# Tuning a nanobody against a bacterial UPF0102 protein

The surface this nanobody covers runs along a helix, through a loop and onto a strand, and takes in the end of the target's chain. It mixes aromatic and aliphatic side chains with several acidic ones. The target is the bacterial UPF0102 protein SAMN06264868_10488.

Target sequence: MNNKTKIGKEKEDIAVEYLKNKGYQIIARNFKSRFGEIDIIAKDKNTIIIVEVRSKSYDSFGYPQETITKSKIEKIIKTTYQFLSKNDIYFEELRFDVIAILKDNILHIENAFEIR

Starting nanobody: EVQLVESGGGLVQPGGSLRLSCAASRFPGRFLKLYWVRQAPGKGLEWVSEIDLIRYTTKYPDSVKGRFTISRDNAKNTLYLQMNSLRPEDTAVYYCAALSFTGGSSGDLSAIDYRGQGTLVTVSS

In silico complex, binder last:
Amino acid sequence: MNNKTKIGKEKEDIAVEYLKNKGYQIIARNFKSRFGEIDIIAKDKNTIIIVEVRSKSYDSFGYPQETITKSKIEKIIKTTYQFLSKNDIYFEELRFDVIAILKDNILHIENAFEIR
Amino acid sequence: EVQLVESGGGLVQPGGSLRLSCAASRFPGRFLKLYWVRQAPGKGLEWVSEIDLIRYTTKYPDSVKGRFTISRDNAKNTLYLQMNSLRPEDTAVYYCAALSFTGGSSGDLSAIDYRGQGTLVTVSS
Repeated sequence: MNNKTKIGKEKEDIAVEYLKNKGYQIIARNFKSRFGEIDIIAKDKNTIIIVEVRSKSYDSFGYPQETITKSKIEKIIKTTYQFLSKNDIYFEELRFDVIAILKDNILHIENAFEIR
Repeated sequence: EVQLVESGGGLVQPGGSLRLSCAASRFPGRFLKLYWVRQAPGKGLEWVSEIDLIRYTTKYPDSVKGRFTISRDNAKNTLYLQMNSLRPEDTAVYYCAALSFTGGSSGDLSAIDYRGQGTLVTVSS
């Protein structure tokens, strides 16, 4: 696989350890459906947290959630439907987060995009 | 097992209001859309509200839009239907219903996995 895949995996591993250190349980990683893929699925008490992991660019002052297209958001939502319909996991709330990583700097944005 | 118990029905005059409740002993997480449906005497099932637990959106048919409101209390495993401005044609047995994502598209009653025994609403002078 190319360098983008290896770099993506390293950032995902950093995000997973960050989430574990916050006390979140990691439910799944790289869950794929015919609609798309979710990087990390985590749980904090009765809240399921769908996490998109992204790299930050040196030339960007935009926020990671602001660069996520409507098409990407819809794919994440459809894949979330697939995951939850196949797994009998109790939850009360659902949240969509972004973790943006530049080198060792982590920016965690809770409720990073609207899901309508 | 999922068990759904509807309550709150009764006799009400036209223009009145009722609030229906649907208690679940246990809601499995795979049920991502919840419904209120009704069956008038001698008629088939008609959906009257939908709540989508992923998008946090609600939908209503034109026959009840603006008069009925579906809501959910996640901590109590309870689904509600607030019915306002009731009309005689709203007379029916009302059921709450659950649908998994794999059960079909929005409003497809053939895909309902579970429903309760119903609660009767009679709108009459």

All structures and effects on binding described here are computed predictions, not laboratory measurements. Numbering is sequential along each chain and follows no antibody scheme. Each round makes one mutation in the parent sequence, the best design so far.

## Round 1: Y56G

Problem: Does Y56G tend to improve or spoil binding?

Solution: It is predicted to spoil it badly. Tyr56, in the binder's CDR2, hydrogen-bonds to the backbone of target Leu94 and rests against target Ile115. With glycine, no reliable complex emerges, suggesting that the tyrosine helps anchor this loop.

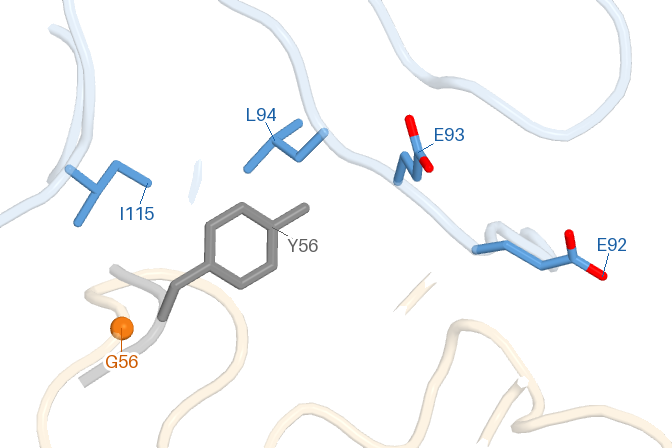
Y56G, with the old side chain in gray, the new residue in orange, and target Glu92, Glu93, Leu94 and Ile115 in blue. Only one of the repeated predictions is pictured each time, with dashes for its possible hydrogen bonds; the text goes by what most predictions agree on, which may be fewer bonds.

## Round 2: I54F

Problem: Does I54F make the nanobody bind better?

Solution: No, predicted binding is far worse. Ile54 in CDR2 sits against target Tyr81 and Leu94, between helix and strand. The variant has no convincing placement, perhaps because the ring is too bulky for that space.

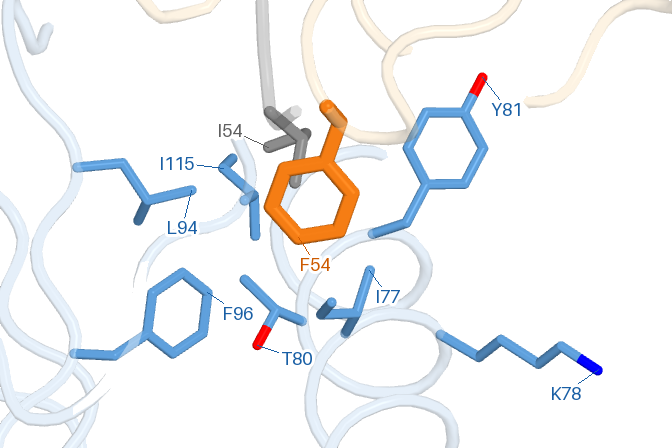
I54F among target residues including Tyr81, Leu94 and Phe96.

## Round 3: G29L

Problem: Does G29L compromise binding relative to the parent sequence?

Solution: Yes, severely, in the prediction. Gly29 in CDR1 makes a backbone hydrogen bond to target Asp88, and leucine leaves the docking uncertain. The loop may need glycine's small size or backbone freedom.

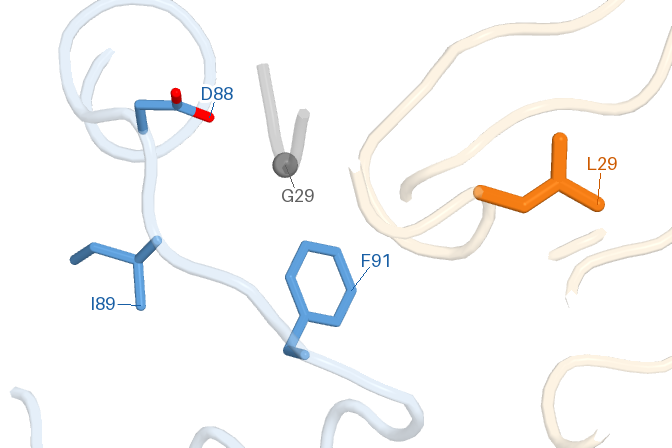
G29L laid onto the parent's pose, with target Asp88, Ile89 and Phe91.

## Round 4: K33F

Problem: Is K33F an improvement over the parent sequence?

Solution: Yes, a predicted improvement. Lys33 in CDR1 has no lasting partner, whereas phenylalanine lies against target Tyr81, and binder Arg55 gains a hydrogen bond to that tyrosine. An aromatic neighbour plausibly covers the ring better than a flexible, charged chain. K33F is carried forward.

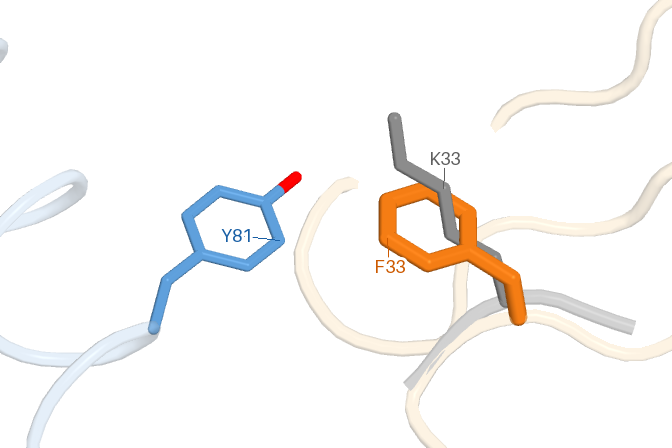
K33F beside target Tyr81.

## Round 5: L32P

Problem: Does L32P tend to help or harm binding?

Solution: It seems to do neither in the model. Leu32 in CDR1 touches target Tyr81, Leu84, Ser85 and Phe91, while proline keeps only Tyr81. New packing may compensate: binder Arg30 meets target Asp88, and binder Ile54 reaches target Leu84 and Phe96. The parent keeps leucine.

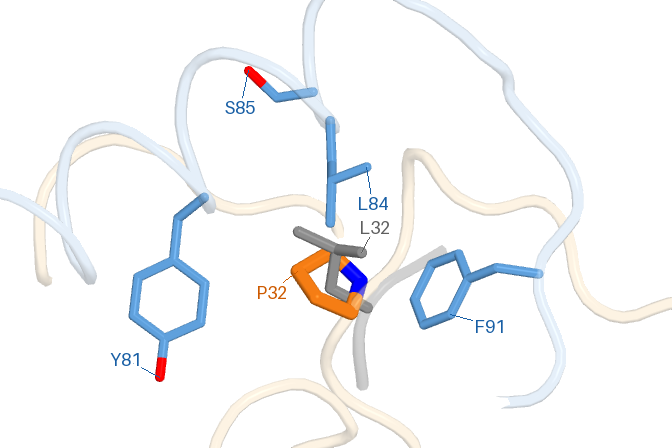
L32P with target Tyr81, Leu84, Ser85 and Phe91.

## Round 6: P28N

Problem: Does binding go up with P28N?

Solution: No, it is expected to fall. Pro28 in CDR1 only grazes target Asp88, and asparagine brushes target Tyr90 and Phe91 instead. Although binder Phe101 picks up target Phe35, binder Gly29 loses its hydrogen bond to target Asp88, and binder Arg30 loses both its salt bridge there and its contact with target Ser85. Proline's rigidity probably holds these neighbours in place.

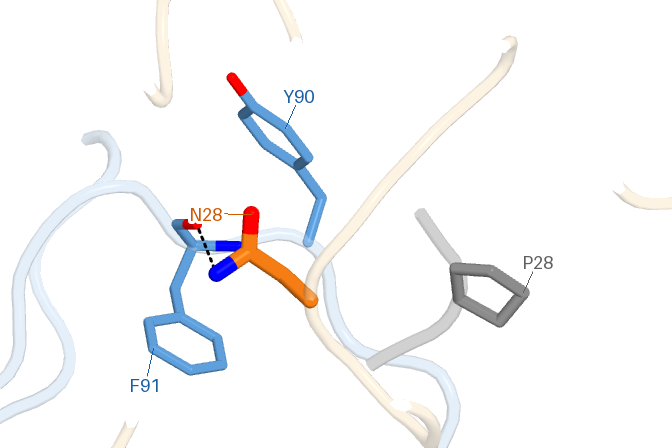
P28N with target Tyr90 and Phe91, the old binder laid onto the new pose.

## Round 7: I54V

Problem: Does I54V weaken binding relative to the parent sequence?

Solution: No, modelled binding improves. Valine, one carbon smaller, keeps this CDR2 position against target Tyr81 and Leu94, while binder Leu32 lets go of target Ser85. The contacts do not explain the gain, though valine may fit with less crowding. I54V joins K33F in the parent sequence.

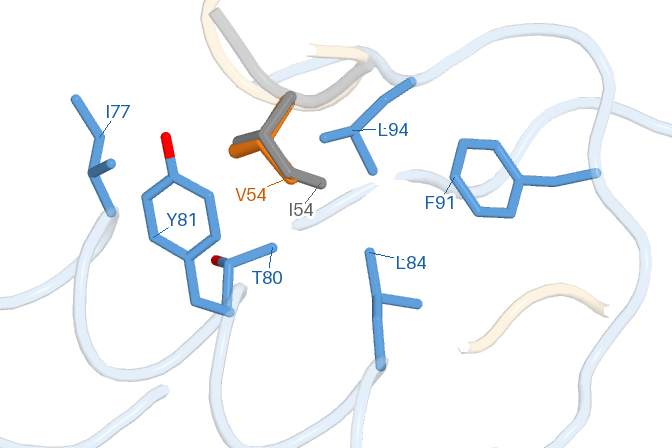
I54V among target residues including Tyr81, Leu84 and Leu94.

## Round 8: R26Y

Problem: Is R26Y a step up from the parent sequence?

Solution: No, it is predicted to be on par. Arg26 in CDR1, which pairs with target Asp88 in the starting design, now leans on target Tyr90. Tyrosine finds no steady partner, so that packing appears dispensable here. Arginine stays.

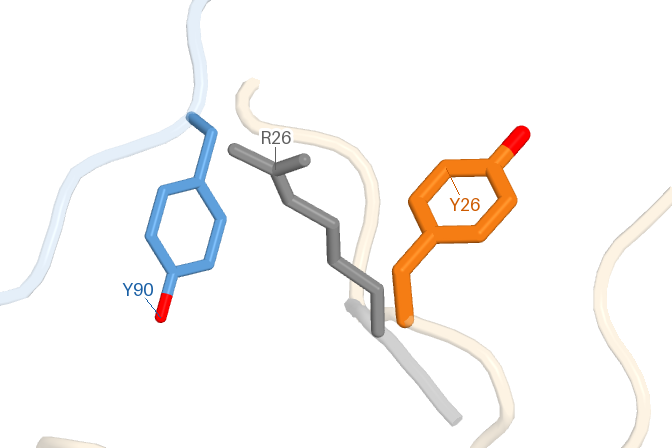
R26Y with target Tyr90.

## Round 9: V54L

Problem: Would V54L improve binding or spoil it?

Solution: It spoils predicted binding by a wide margin. Leucine keeps target Tyr81 and Leu94 and adds Leu84 and Phe91, while binder Phe101 gains contacts with target Phe35 and Ser85. However, binder Leu32 loses target Phe91, binder Arg55 loses target Ile77, and binder Tyr56 loses its hydrogen bond to the target's Leu94 backbone.

Extra packing at one position can cost its neighbours theirs. Since valine and isoleucine both outperform leucine and phenylalanine, this site seems to prefer a compact side chain that branches close to the backbone.

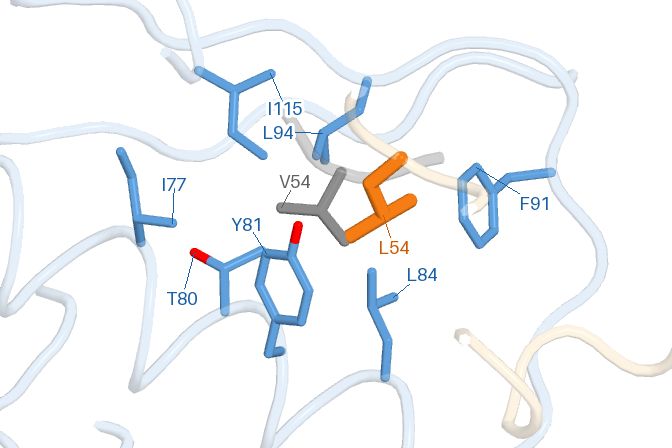
V54L among target residues including Tyr81, Leu84, Phe91 and Leu94.

## Round 10: F101K

Problem: Does F101K make the nanobody bind more tightly?

Solution: No, computed binding stays about the same. Phe101 in CDR3 touches target Tyr81, whereas lysine settles against nothing, and the binder's framework Asn74 loses its hold on target Glu92. The contacts do not show why these losses cost so little. Phenylalanine is retained.

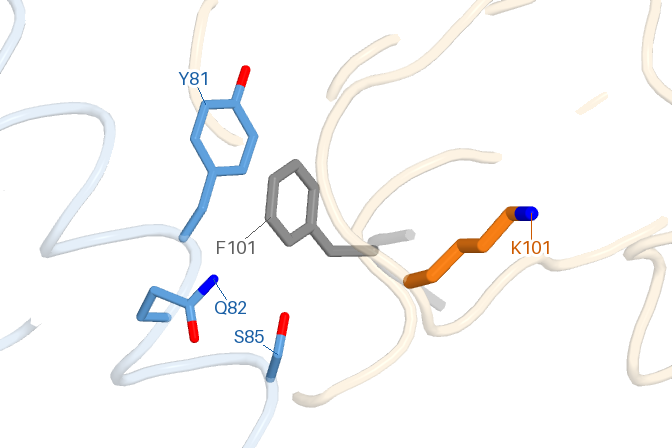
F101K with target Tyr81, Gln82 and Ser85.

## Round 11: F33L

Problem: Does F33L compromise binding?

Solution: Yes, predicted binding drops. Phe33 in CDR1 lies against target Tyr81, and leucine fails to keep that contact. With lysine also doing worse here, the ring's reach and flat shape seem to matter beyond hydrophobicity alone.

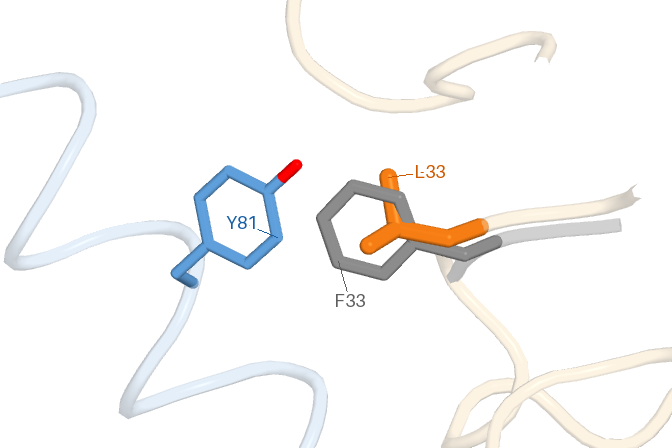
F33L beside target Tyr81.

## Round 12: R30W

Problem: Is R30W an improvement over the parent sequence?

Solution: No, the prediction is a large step backward. Arg30 in CDR1 forms a salt bridge with target Asp88 and rests on target Ser85. The tryptophan variant finds no dependable binding position, plausibly because a bulky, neutral ring cannot replace the charge pair.

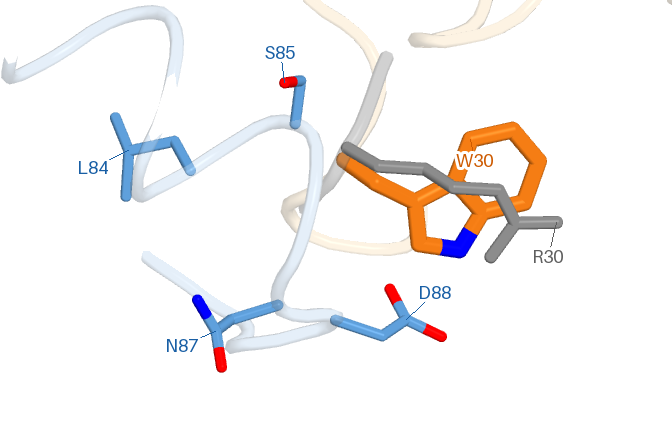
R30W laid onto the parent's pose, with target Leu84, Ser85, Asn87 and Asp88.

## Round 13: L53K

Problem: Does L53K tend to strengthen or weaken binding?

Solution: It is predicted to strengthen it. Leu53 in CDR2 only skims target Phe91 and Leu94, while lysine packs against Phe91. Binder Tyr56 and Asn74 also gain hydrogen bonds to target Glu93. Lysine's long carbon chain can lie along a ring, and its charge may suit this acidic stretch, although no salt bridge appears. L53K is carried forward.

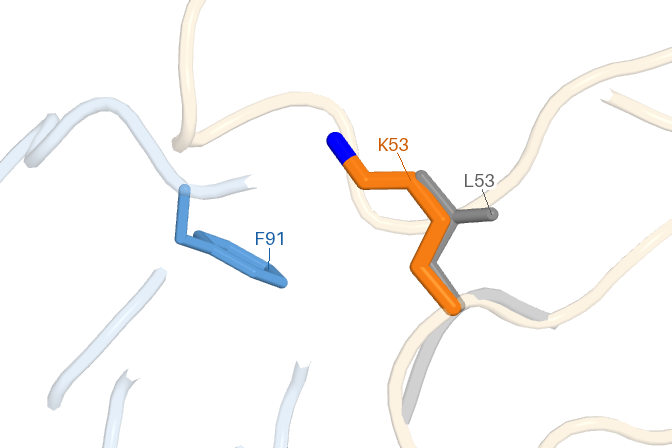
L53K beside target Phe91.

## Round 14: P28I

Problem: Does P28I give better binding?

Solution: No, modelled binding is far worse. The binder's Pro28 has only a glancing contact with target Asp88, yet isoleucine leaves no trustworthy complex. As with asparagine, the likely cause is a change in the shape of CDR1.

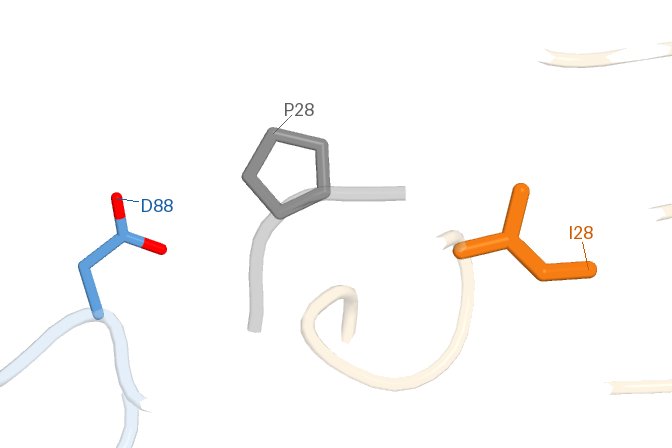
P28I laid onto the parent's pose, with target Asp88.

## Round 15: R26F

Problem: Does R26F impair binding relative to the parent sequence?

Solution: Yes, it is expected to. Phenylalanine gives up the packing of binder Arg26 against target Tyr90, and the binder's framework Asn77 loses its hydrogen bond to the same residue. Tyrosine also drops that packing, without penalty, so the difference may lie in the hydrogen bond or the changed parent.

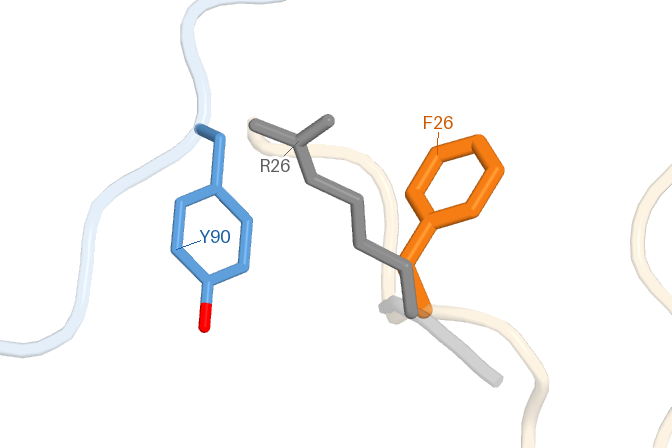
R26F with target Tyr90.

## The design with K33F, L53K and I54V

The best design overall carries these three mutations. Its predicted binding is far better than the start's, and its interface is modelled with moderate confidence.

Final sequence: EVQLVESGGGLVQPGGSLRLSCAASRFPGRFLFLYWVRQAPGKGLEWVSEIDKVRYTTKYPDSVKGRFTISRDNAKNTLYLQMNSLRPEDTAVYYCAALSFTGGSSGDLSAIDYRGQGTLVTVSS

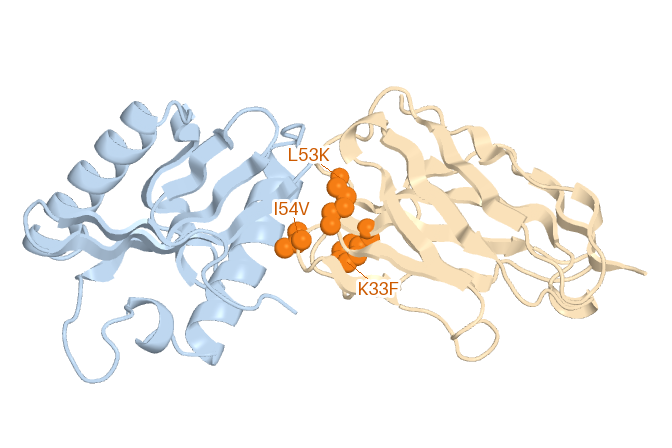
The final complex, with the target pale blue, the binder pale orange, and the K33F, L53K and I54V side chains as orange spheres.

## What this target wants from a binder

The predictions favor surrounding target Tyr81, with an aromatic ring at binder position 33 and a small, beta-branched residue at 54, preferably valine. Binder Asp52 and Arg55 add hydrogen bonds to that tyrosine, and Arg55 pairs with target Glu74. Toward the strand, they favor binder Lys53 against target Phe91 and binder Tyr56 bonded to target Glu93 and Leu94. At target Asp88, they favor the binder's Pro28, Gly29 and Arg30, which appear to supply loop shape, a backbone hydrogen bond and a positive charge.

Binder positions 32 and 101 each tolerate the one replacement tried, and 26 accepts tyrosine but does worse with phenylalanine. The changes to avoid, by these predictions, are leucine or phenylalanine at 54, losing the ring at 33 or 56, and disturbing positions 28 to 30.